User: The target is a YhbY family RNA-binding protein from a Candidatus Woesearchaeota archaeon, possibly a single domain of it: MDERIKALRAKAKHLSPVLQIGKNGVQAGTIDLISRELDARELIKVKMLPSALPENASKSDRRAIAQKIAEATHSVVVEQVGNVIVLHRT

The starting nanobody, numbered sequentially along the chain, is: QVQLQESGGGSVQAGGSLKLSCAASGRTFSTLSVGWFRQAPGQDREFVATILPSGYTFYADSVKGRFTISRDNAKNTGYLQMNSLKPEDTAVYYCAASGGRYGTISGRYRYWGQGTQVTVSS

Backbone model:
Amino acid sequence: MDERIKALRAKAKHLSPVLQIGKNGVQAGTIDLISRELDARELIKVKMLPSALPENASKSDRRAIAQKIAEATHSVVVEQVGNVIVLHRT
Amino acid sequence: QVQLQESGGGSVQAGGSLKLSCAASGRTFSTLSVGWFRQAPGQDREFVATILPSGYTFYADSVKGRFTISRDNAKNTGYLQMNSLKPEDTAVYYCAASGGRYGTISGRYRYWGQGTQVTVSS
């Protein structure tokens, strides 16, 4: 059922990113910061700066990064559009 | 629950390679994150690398590009391929495993091996 996902996406519209991923990419420290934010807020937004992406990054590249983060933080990807990832703690 | 045993340590000259193995006994290896940590004399234990159940990997900056973590779930074994070794890589290397959902990626490991010595001479 995607009714809960629709509600989470609506809620996420009003969120500011809690952090931005830059040229150092997704590292263990990044995962620890995201996990702490998820423990505190349950629903967060993360932004990838262009420097965090491979040159000519595809939609699948962005989704792969989102899934890596979600698995490492024990969360789910609620939405991934452009360079923005919305995560919810499961 | 889970017992871990490292092997493959030894002495090597700088620039050389070693491959460490972490044999797990227990029934849940495929659902665990496997990590490698190291501790040099007089220093705190430091994170080296981890591999998630799905195969996603994370590395410490000091080893990125030189070390490769992998796993073989059929053999209940994790691996750390160490290339371009430097004297500063000298340490006891520990395999660790976690099924936990909370805490830091470096702090959530519950199961630990006994360690294997790696010595890199200049």

Advisor: All structures and effects discussed here are computed, not measured by experiment.

User: The binder's S106, in CDR3, has no steady contact with the target. Is binding diminished in the S106->Y variant?

Advisor: Yes, it is predicted to be diminished, so the starting design remains the current lead. The variant has no reliable pose; a bulky ring may crowd the loop.

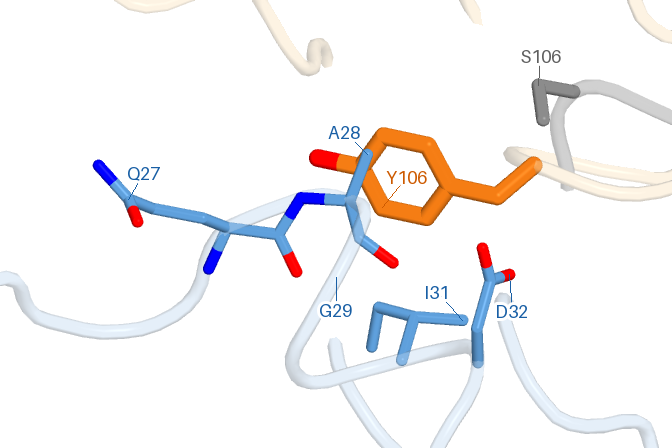
S106->Y on the earlier pose near target A28, I31 and D32, with the old side chain gray, the new one orange and target residues blue. The close-ups each come from a single predicted structure, whose polar contacts are dashed; the text counts only contacts that most of the models share.

User: S54, in CDR2, hydrogen-bonds to the target's E71 through both backbone and side chain. Before I order S54->K, does it hurt binding?

Advisor: No, it is predicted to help, and this variant becomes the current lead. K54 keeps the backbone bond and packs against E71, although the binder's framework D61 loses its hydrogen bond to target Q27. Lysine's length and positive charge plausibly suit the acidic neighbor, but no salt bridge appears.

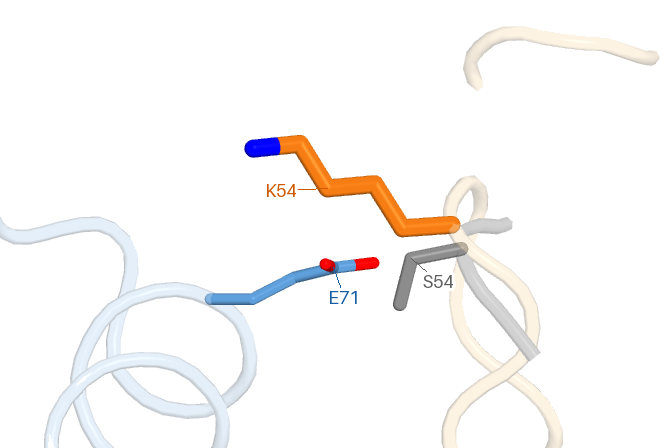
S54->K beside target E71.

User: In CDR3, G99 makes no steady contact, while I105 packs against the target's A28 and I31. Briefly: G99->S with I105->K, and binding?

Advisor: The pair impairs predicted binding and is dropped. The pose is uncertain. A charge probably suits that nonpolar patch poorly, but this variant cannot separate the two edits.

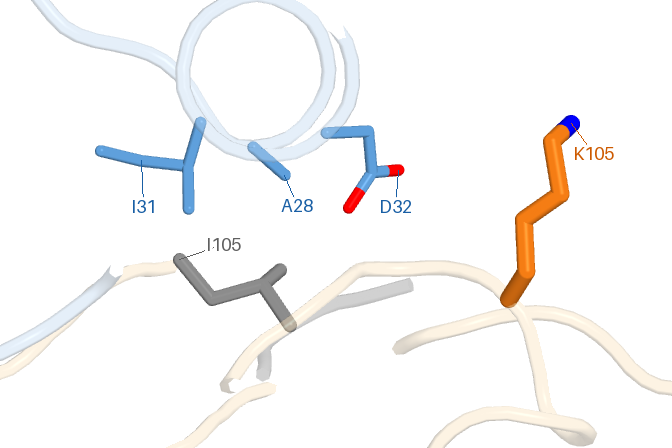
I105->K on the earlier pose, near target A28, I31 and D32.

User: In CDR2, L52 rests against the target's E71 and A72, and K54 bonds to and packs on E71. Is binding diminished with L52->F plus K54->T?

Advisor: Yes, sharply, in the prediction, and no convincing pose emerges. Phenylalanine may be too large against this helix, or threonine may lose lysine's packing.

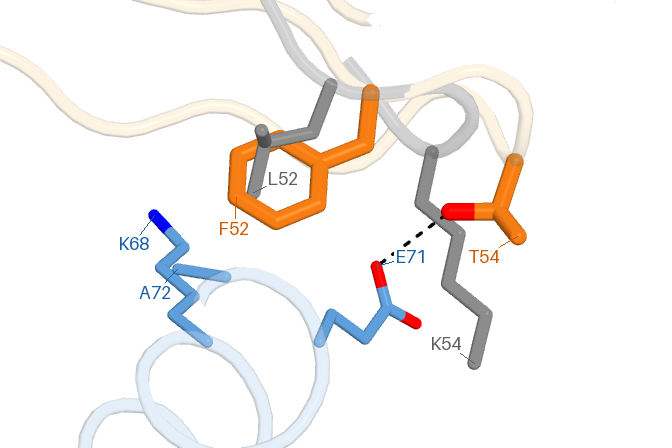
L52->F and K54->T near target K68, E71 and A72.

User: G103, in CDR3, has no lasting target contact. Before G103->L goes on the order sheet, does it hurt binding?

Advisor: Yes, predicted binding suffers badly, and the current lead stands. The variant's placement is unclear. Perhaps the loop, as arranged here, needs glycine's flexibility or has no room for leucine.

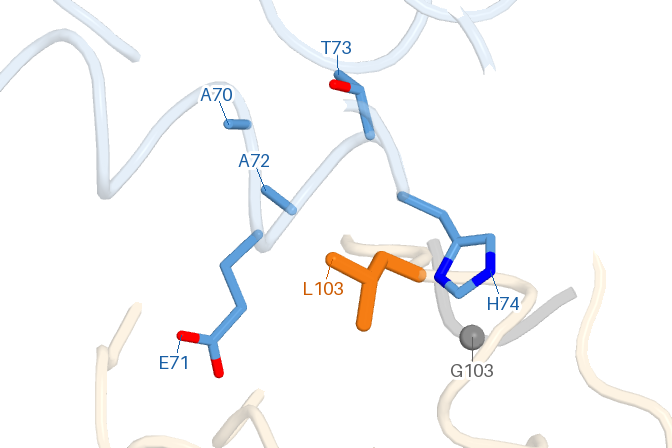
G103->L on the earlier pose, near target A72, T73 and H74.

User: G99 still has no steady contact. Briefly: G99->S alone and binding?

Advisor: It impairs predicted binding, leaving no dependable pose. Contacts don't explain this, though glycine may permit a backbone shape that serine resists. The earlier loss therefore cannot be pinned on I105->K.

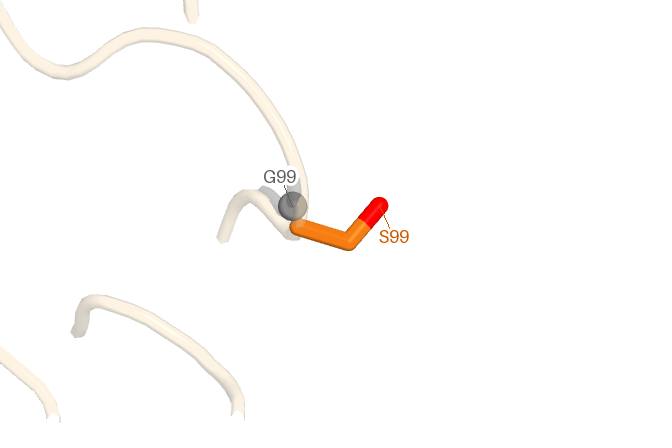
G99->S, with no target residue close enough to draw.

User: T104, in CDR3, only grazes the target's A72 in the current lead. Is binding diminished in the T104->H variant?

Advisor: Yes, it is computed to be weaker, and the model settles on no pose. A rigid, polar ring may fit poorly here.

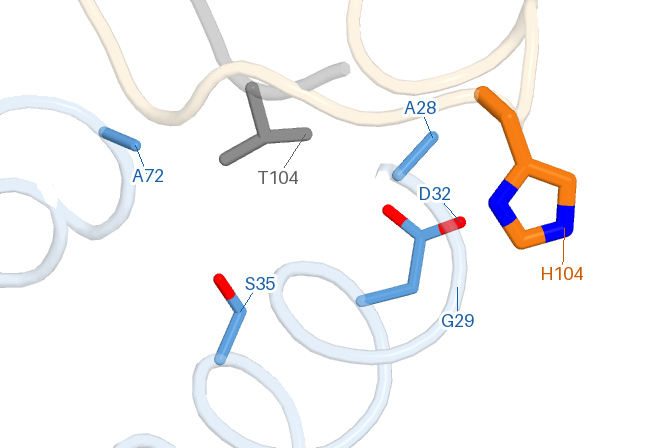
T104->H on the earlier pose, near target A28, D32 and A72.

User: P53, in CDR2, just brushes the target's E71. Before I order P53->W, does it hurt binding?

Advisor: Yes, binding is expected to suffer greatly. With no trustworthy pose, I can only infer that losing proline's rigidity, or adding so much bulk, disturbs the neighbors that hold E71.

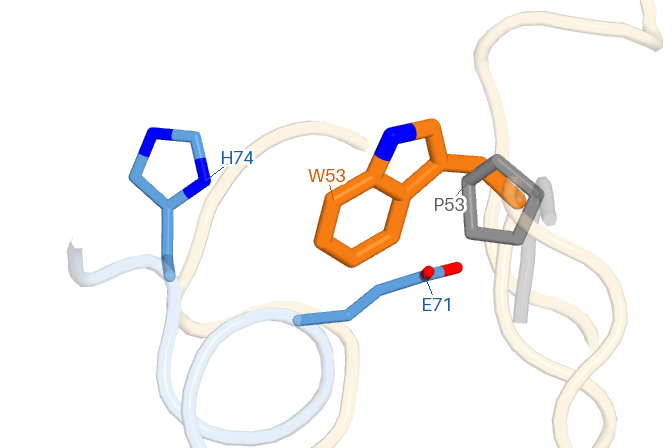
P53->W on the earlier pose, near target E71 and H74.

User: F58, in CDR2, lies against the target's I31, K68 and A72. Briefly: F58->K and binding?

Advisor: It severely impairs predicted binding, and the pose is unresolved. The ring spans two target helices; lysine probably sacrifices that packing while bringing a like charge near K68.

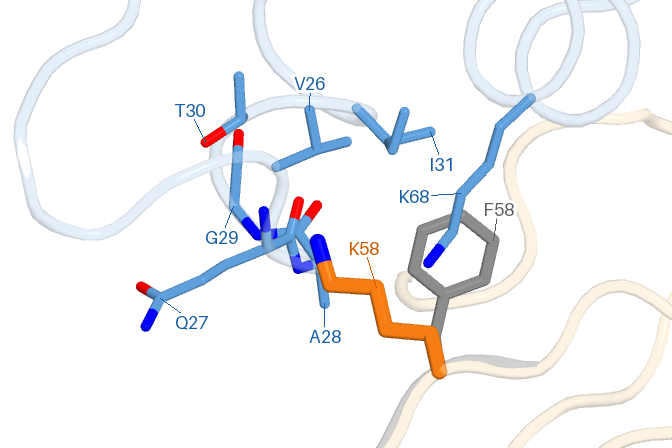
F58->K on the earlier pose, near target A28, I31 and K68.

User: L52 packs against the target's E71 and A72, while T104 scarcely reaches A72. Is binding diminished with L52->T plus T104->L?

Advisor: No, it is predicted to be enhanced, and both edits enter the current lead. T52 keeps the packing and adds a hydrogen bond to E71. L104 packs against target A28 and I31, and its backbone bonds to D32. A hydroxyl suits the carboxylate and leucine suits the nonpolar patch, but neither edit can take sole credit.

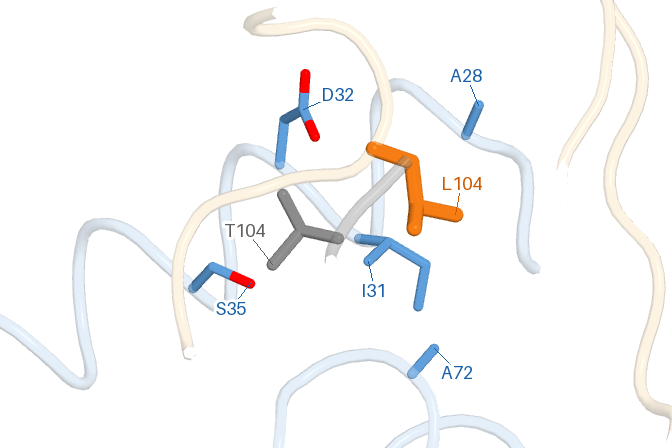
T104->L near target A28, I31 and D32.

User: In this lead, G103 lightly touches the target's D32 and S35. Before I order G103->L on this background, does it hurt binding?

Advisor: No, it is predicted to help greatly, and this variant becomes the current lead. L103 packs against target A28 and I31, with a backbone bond to D32. The binder's F58 gains contact with target Q27, R101 with S35, and G100 bonds to H74. Meanwhile, binder I105 leaves A28 and D32, and S106 loses a backbone bond to D32.

The same edit lost heavily before, so the edits at 52 and 104 probably repositioned CDR3, letting this leucine reach the nonpolar patch.

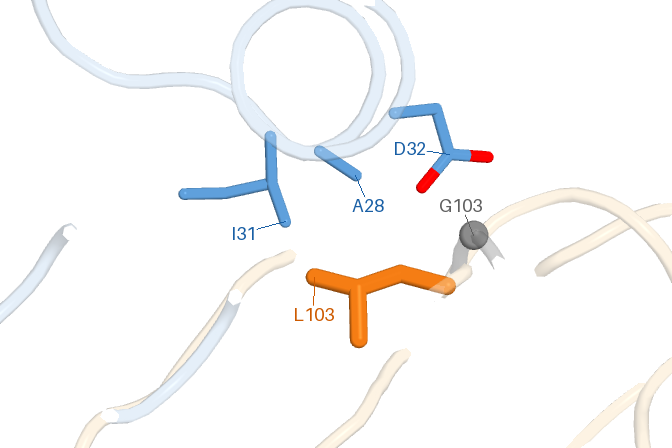
G103->L near target A28, I31 and D32, with the old binder laid onto the new pose.

User: In CDR3, R101 now forms a salt bridge with the target's D39, bonds to S35 through its backbone, and packs against S35, T73, H74 and R89. Y102 lies along target D32, S35 and R36, hydrogen-bonding to D39 and the R36 backbone. Briefly: R101->E with Y102->H, and binding?

Advisor: The pair greatly impairs predicted binding, and no clear pose remains. Glutamate would remove the like-charge pairing with R89 but could repel D39, and histidine may fall short of tyrosine's partners. Either could be responsible.

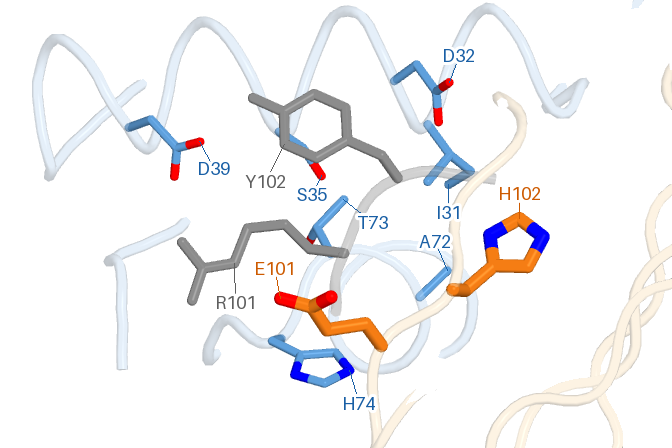
R101->E and Y102->H on the earlier pose, near target S35, D39 and H74.

User: G99's backbone now bonds to the target's H74. L104 packs against target A28, G29 and D32, with a backbone bond to D32. Is binding diminished with G99->S plus L104->T?

Advisor: Yes, the predicted drop is large, and the pose is indeterminate. Serine may distort the loop while threonine covers less of the helix, though their shares are unknown.

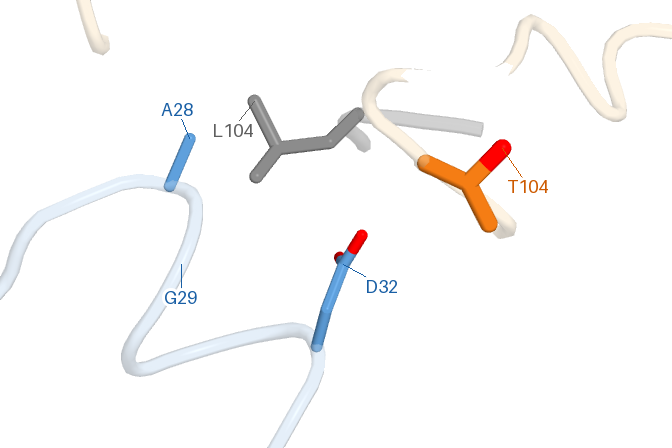
L104->T on the earlier pose, near target A28, G29 and D32.

User: F58 now covers the target's V26, Q27, A28, I31, K68 and A72, and Y102 bonds to D39 and the R36 backbone. Before I order F58->L with Y102->F, do they hurt binding?

Advisor: Yes, modelled binding suffers heavily, with no credible pose. Leucine offers less surface, and phenylalanine lacks tyrosine's hydrogen-bonding hydroxyl; either loss might matter.

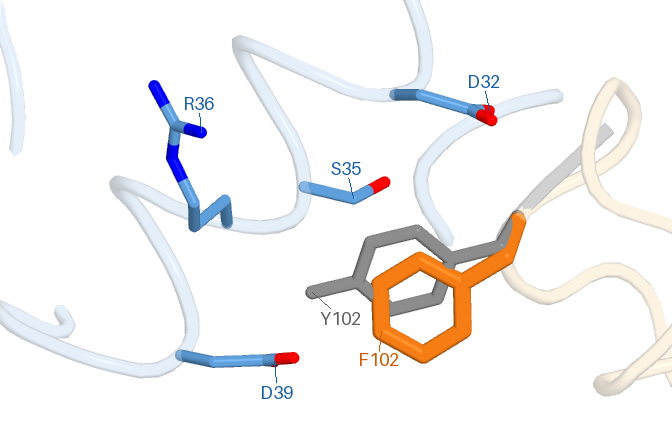
Y102->F on the earlier pose, near target S35, R36 and D39.

User: L104 still sits against the target's A28, G29 and D32. Briefly: L104->T alone and binding?

Advisor: It strongly impairs predicted binding even without G99->S, and the pose becomes unreliable. Threonine was the starting residue, but the rearranged loop seems to depend on leucine's larger nonpolar surface.

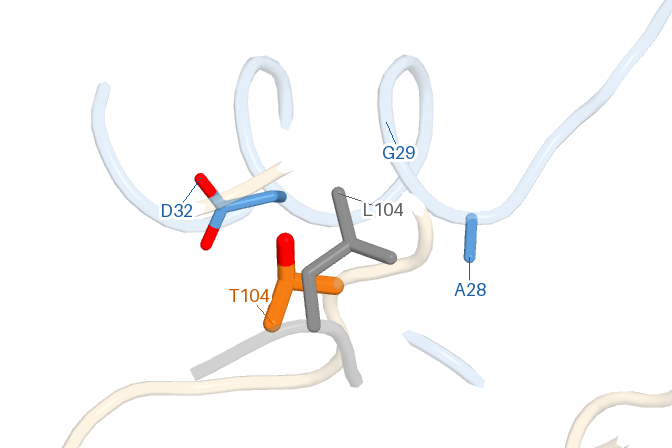
L104->T on the earlier pose, beside target A28, G29 and D32.

User: R101 pairs with the target's D39 and packs from S35 across to R89. Is binding diminished in the R101->F variant?

Advisor: Yes, greatly, according to the prediction, which cannot place the binder with confidence. Both replacements tried here remove the positive charge, suggesting that the D39 salt bridge outweighs any repulsion from R89.

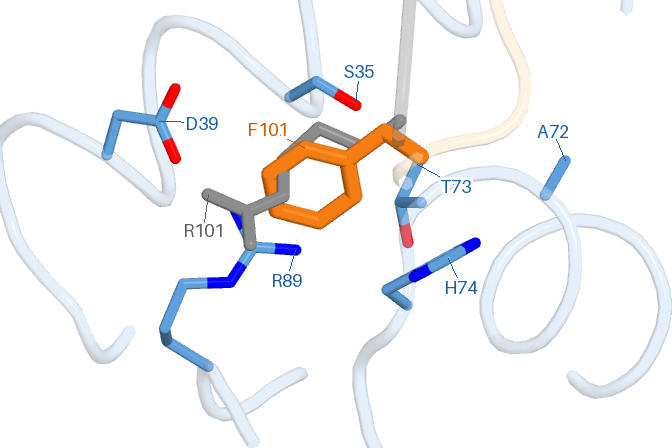
R101->F on the earlier pose, near target S35, D39 and R89.

User: K54 packs against the target's E71 and bonds to it through the backbone. Before I order K54->V, does it hurt binding?

Advisor: Yes, a large loss is predicted, with no settled pose. Valine, like the threonine tried earlier, branches next to the backbone, which may disturb that bond. Serine and lysine are unbranched.

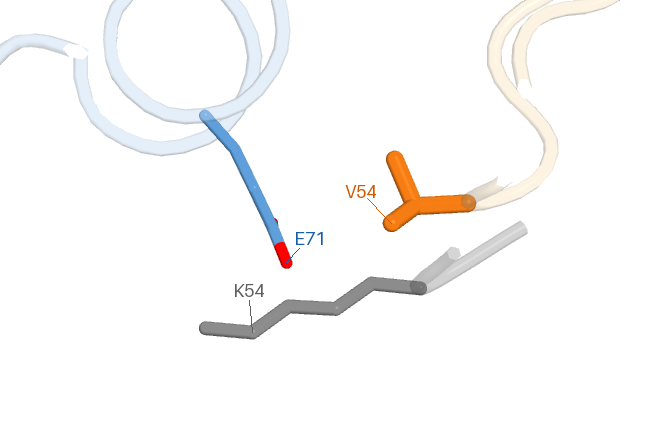
K54->V beside target E71.

User: F58 spans the target's V26 to A28, plus I31, K68 and A72. Briefly: F58->W and binding?

Advisor: It impairs predicted binding severely, leaving the pose in doubt. Being aromatic is apparently not enough; the larger ring may overfill the space between the helices.

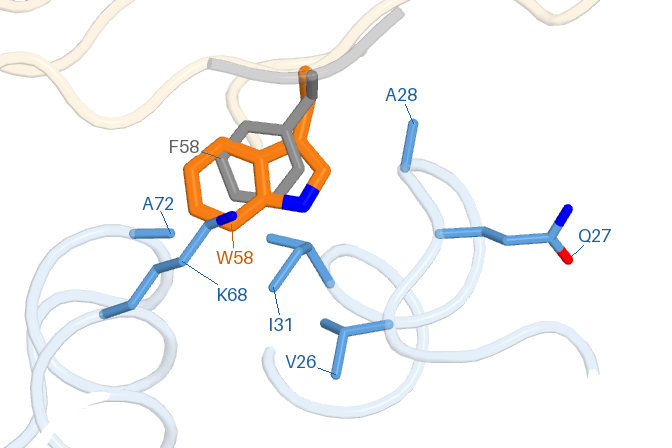
F58->W near target V26, I31, K68 and A72.

User: F58 holds that same patch, and in CDR3 the backbone of G100 bonds to the target's H74. Is binding diminished with F58->V plus G100->P?

Advisor: Yes, it is predicted to be much diminished, and no firm pose results. Valine may underfill the patch, while proline restricts the backbone and lacks an amide hydrogen. The two effects cannot be separated.

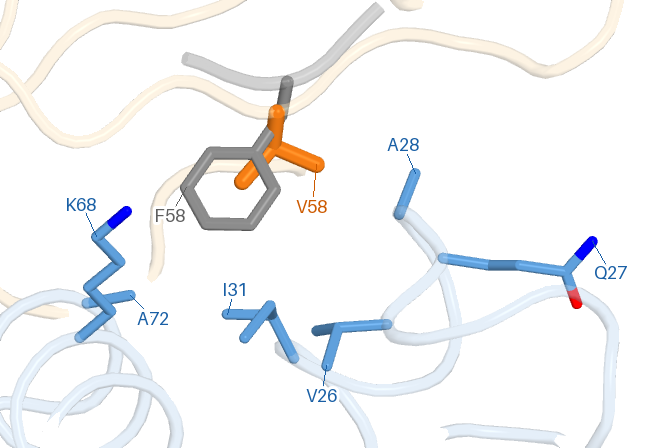
F58->V near target V26, I31, K68 and A72.

User: Which design is best overall, and what does this target want?

Advisor: The best carries L52->T, S54->K, G103->L and T104->L. It has a confidently modelled interface and is predicted to bind far better than the start: QVQLQESGGGSVQAGGSLKLSCAASGRTFSTLSVGWFRQAPGQDREFVATITPKGYTFYADSVKGRFTISRDNAKNTGYLQMNSLKPEDTAVYYCAASGGRYLLISGRYRYWGQGTQVTVSS

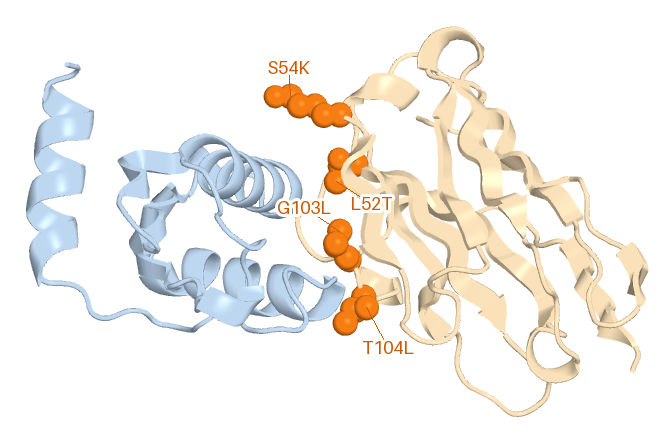
The whole final complex, with the target pale blue, the binder pale orange and side chains that differ from the start as orange spheres.

The predictions favor nonpolar cover for the target's A28 and I31, supplied by binder F58 and L103, with L104 and framework F47 also against A28. Both leucines bond to target D32 through their backbones, and L103 pays off only with T52 and L104 present.

Around that patch, they favor polar partners: binder R101 and Y102 for target D39, and T52 and K54 for E71, with Y56 packing alongside. Binder D61 again bonds to target Q27, and the backbones of G99 and G100 hold H74.

They disfavor replacing F58, removing the charge at 101, shrinking L104 to threonine, branching at 54, tryptophan at 53 and serine at 99. They also favor rechecking a rejected edit once its neighbors change.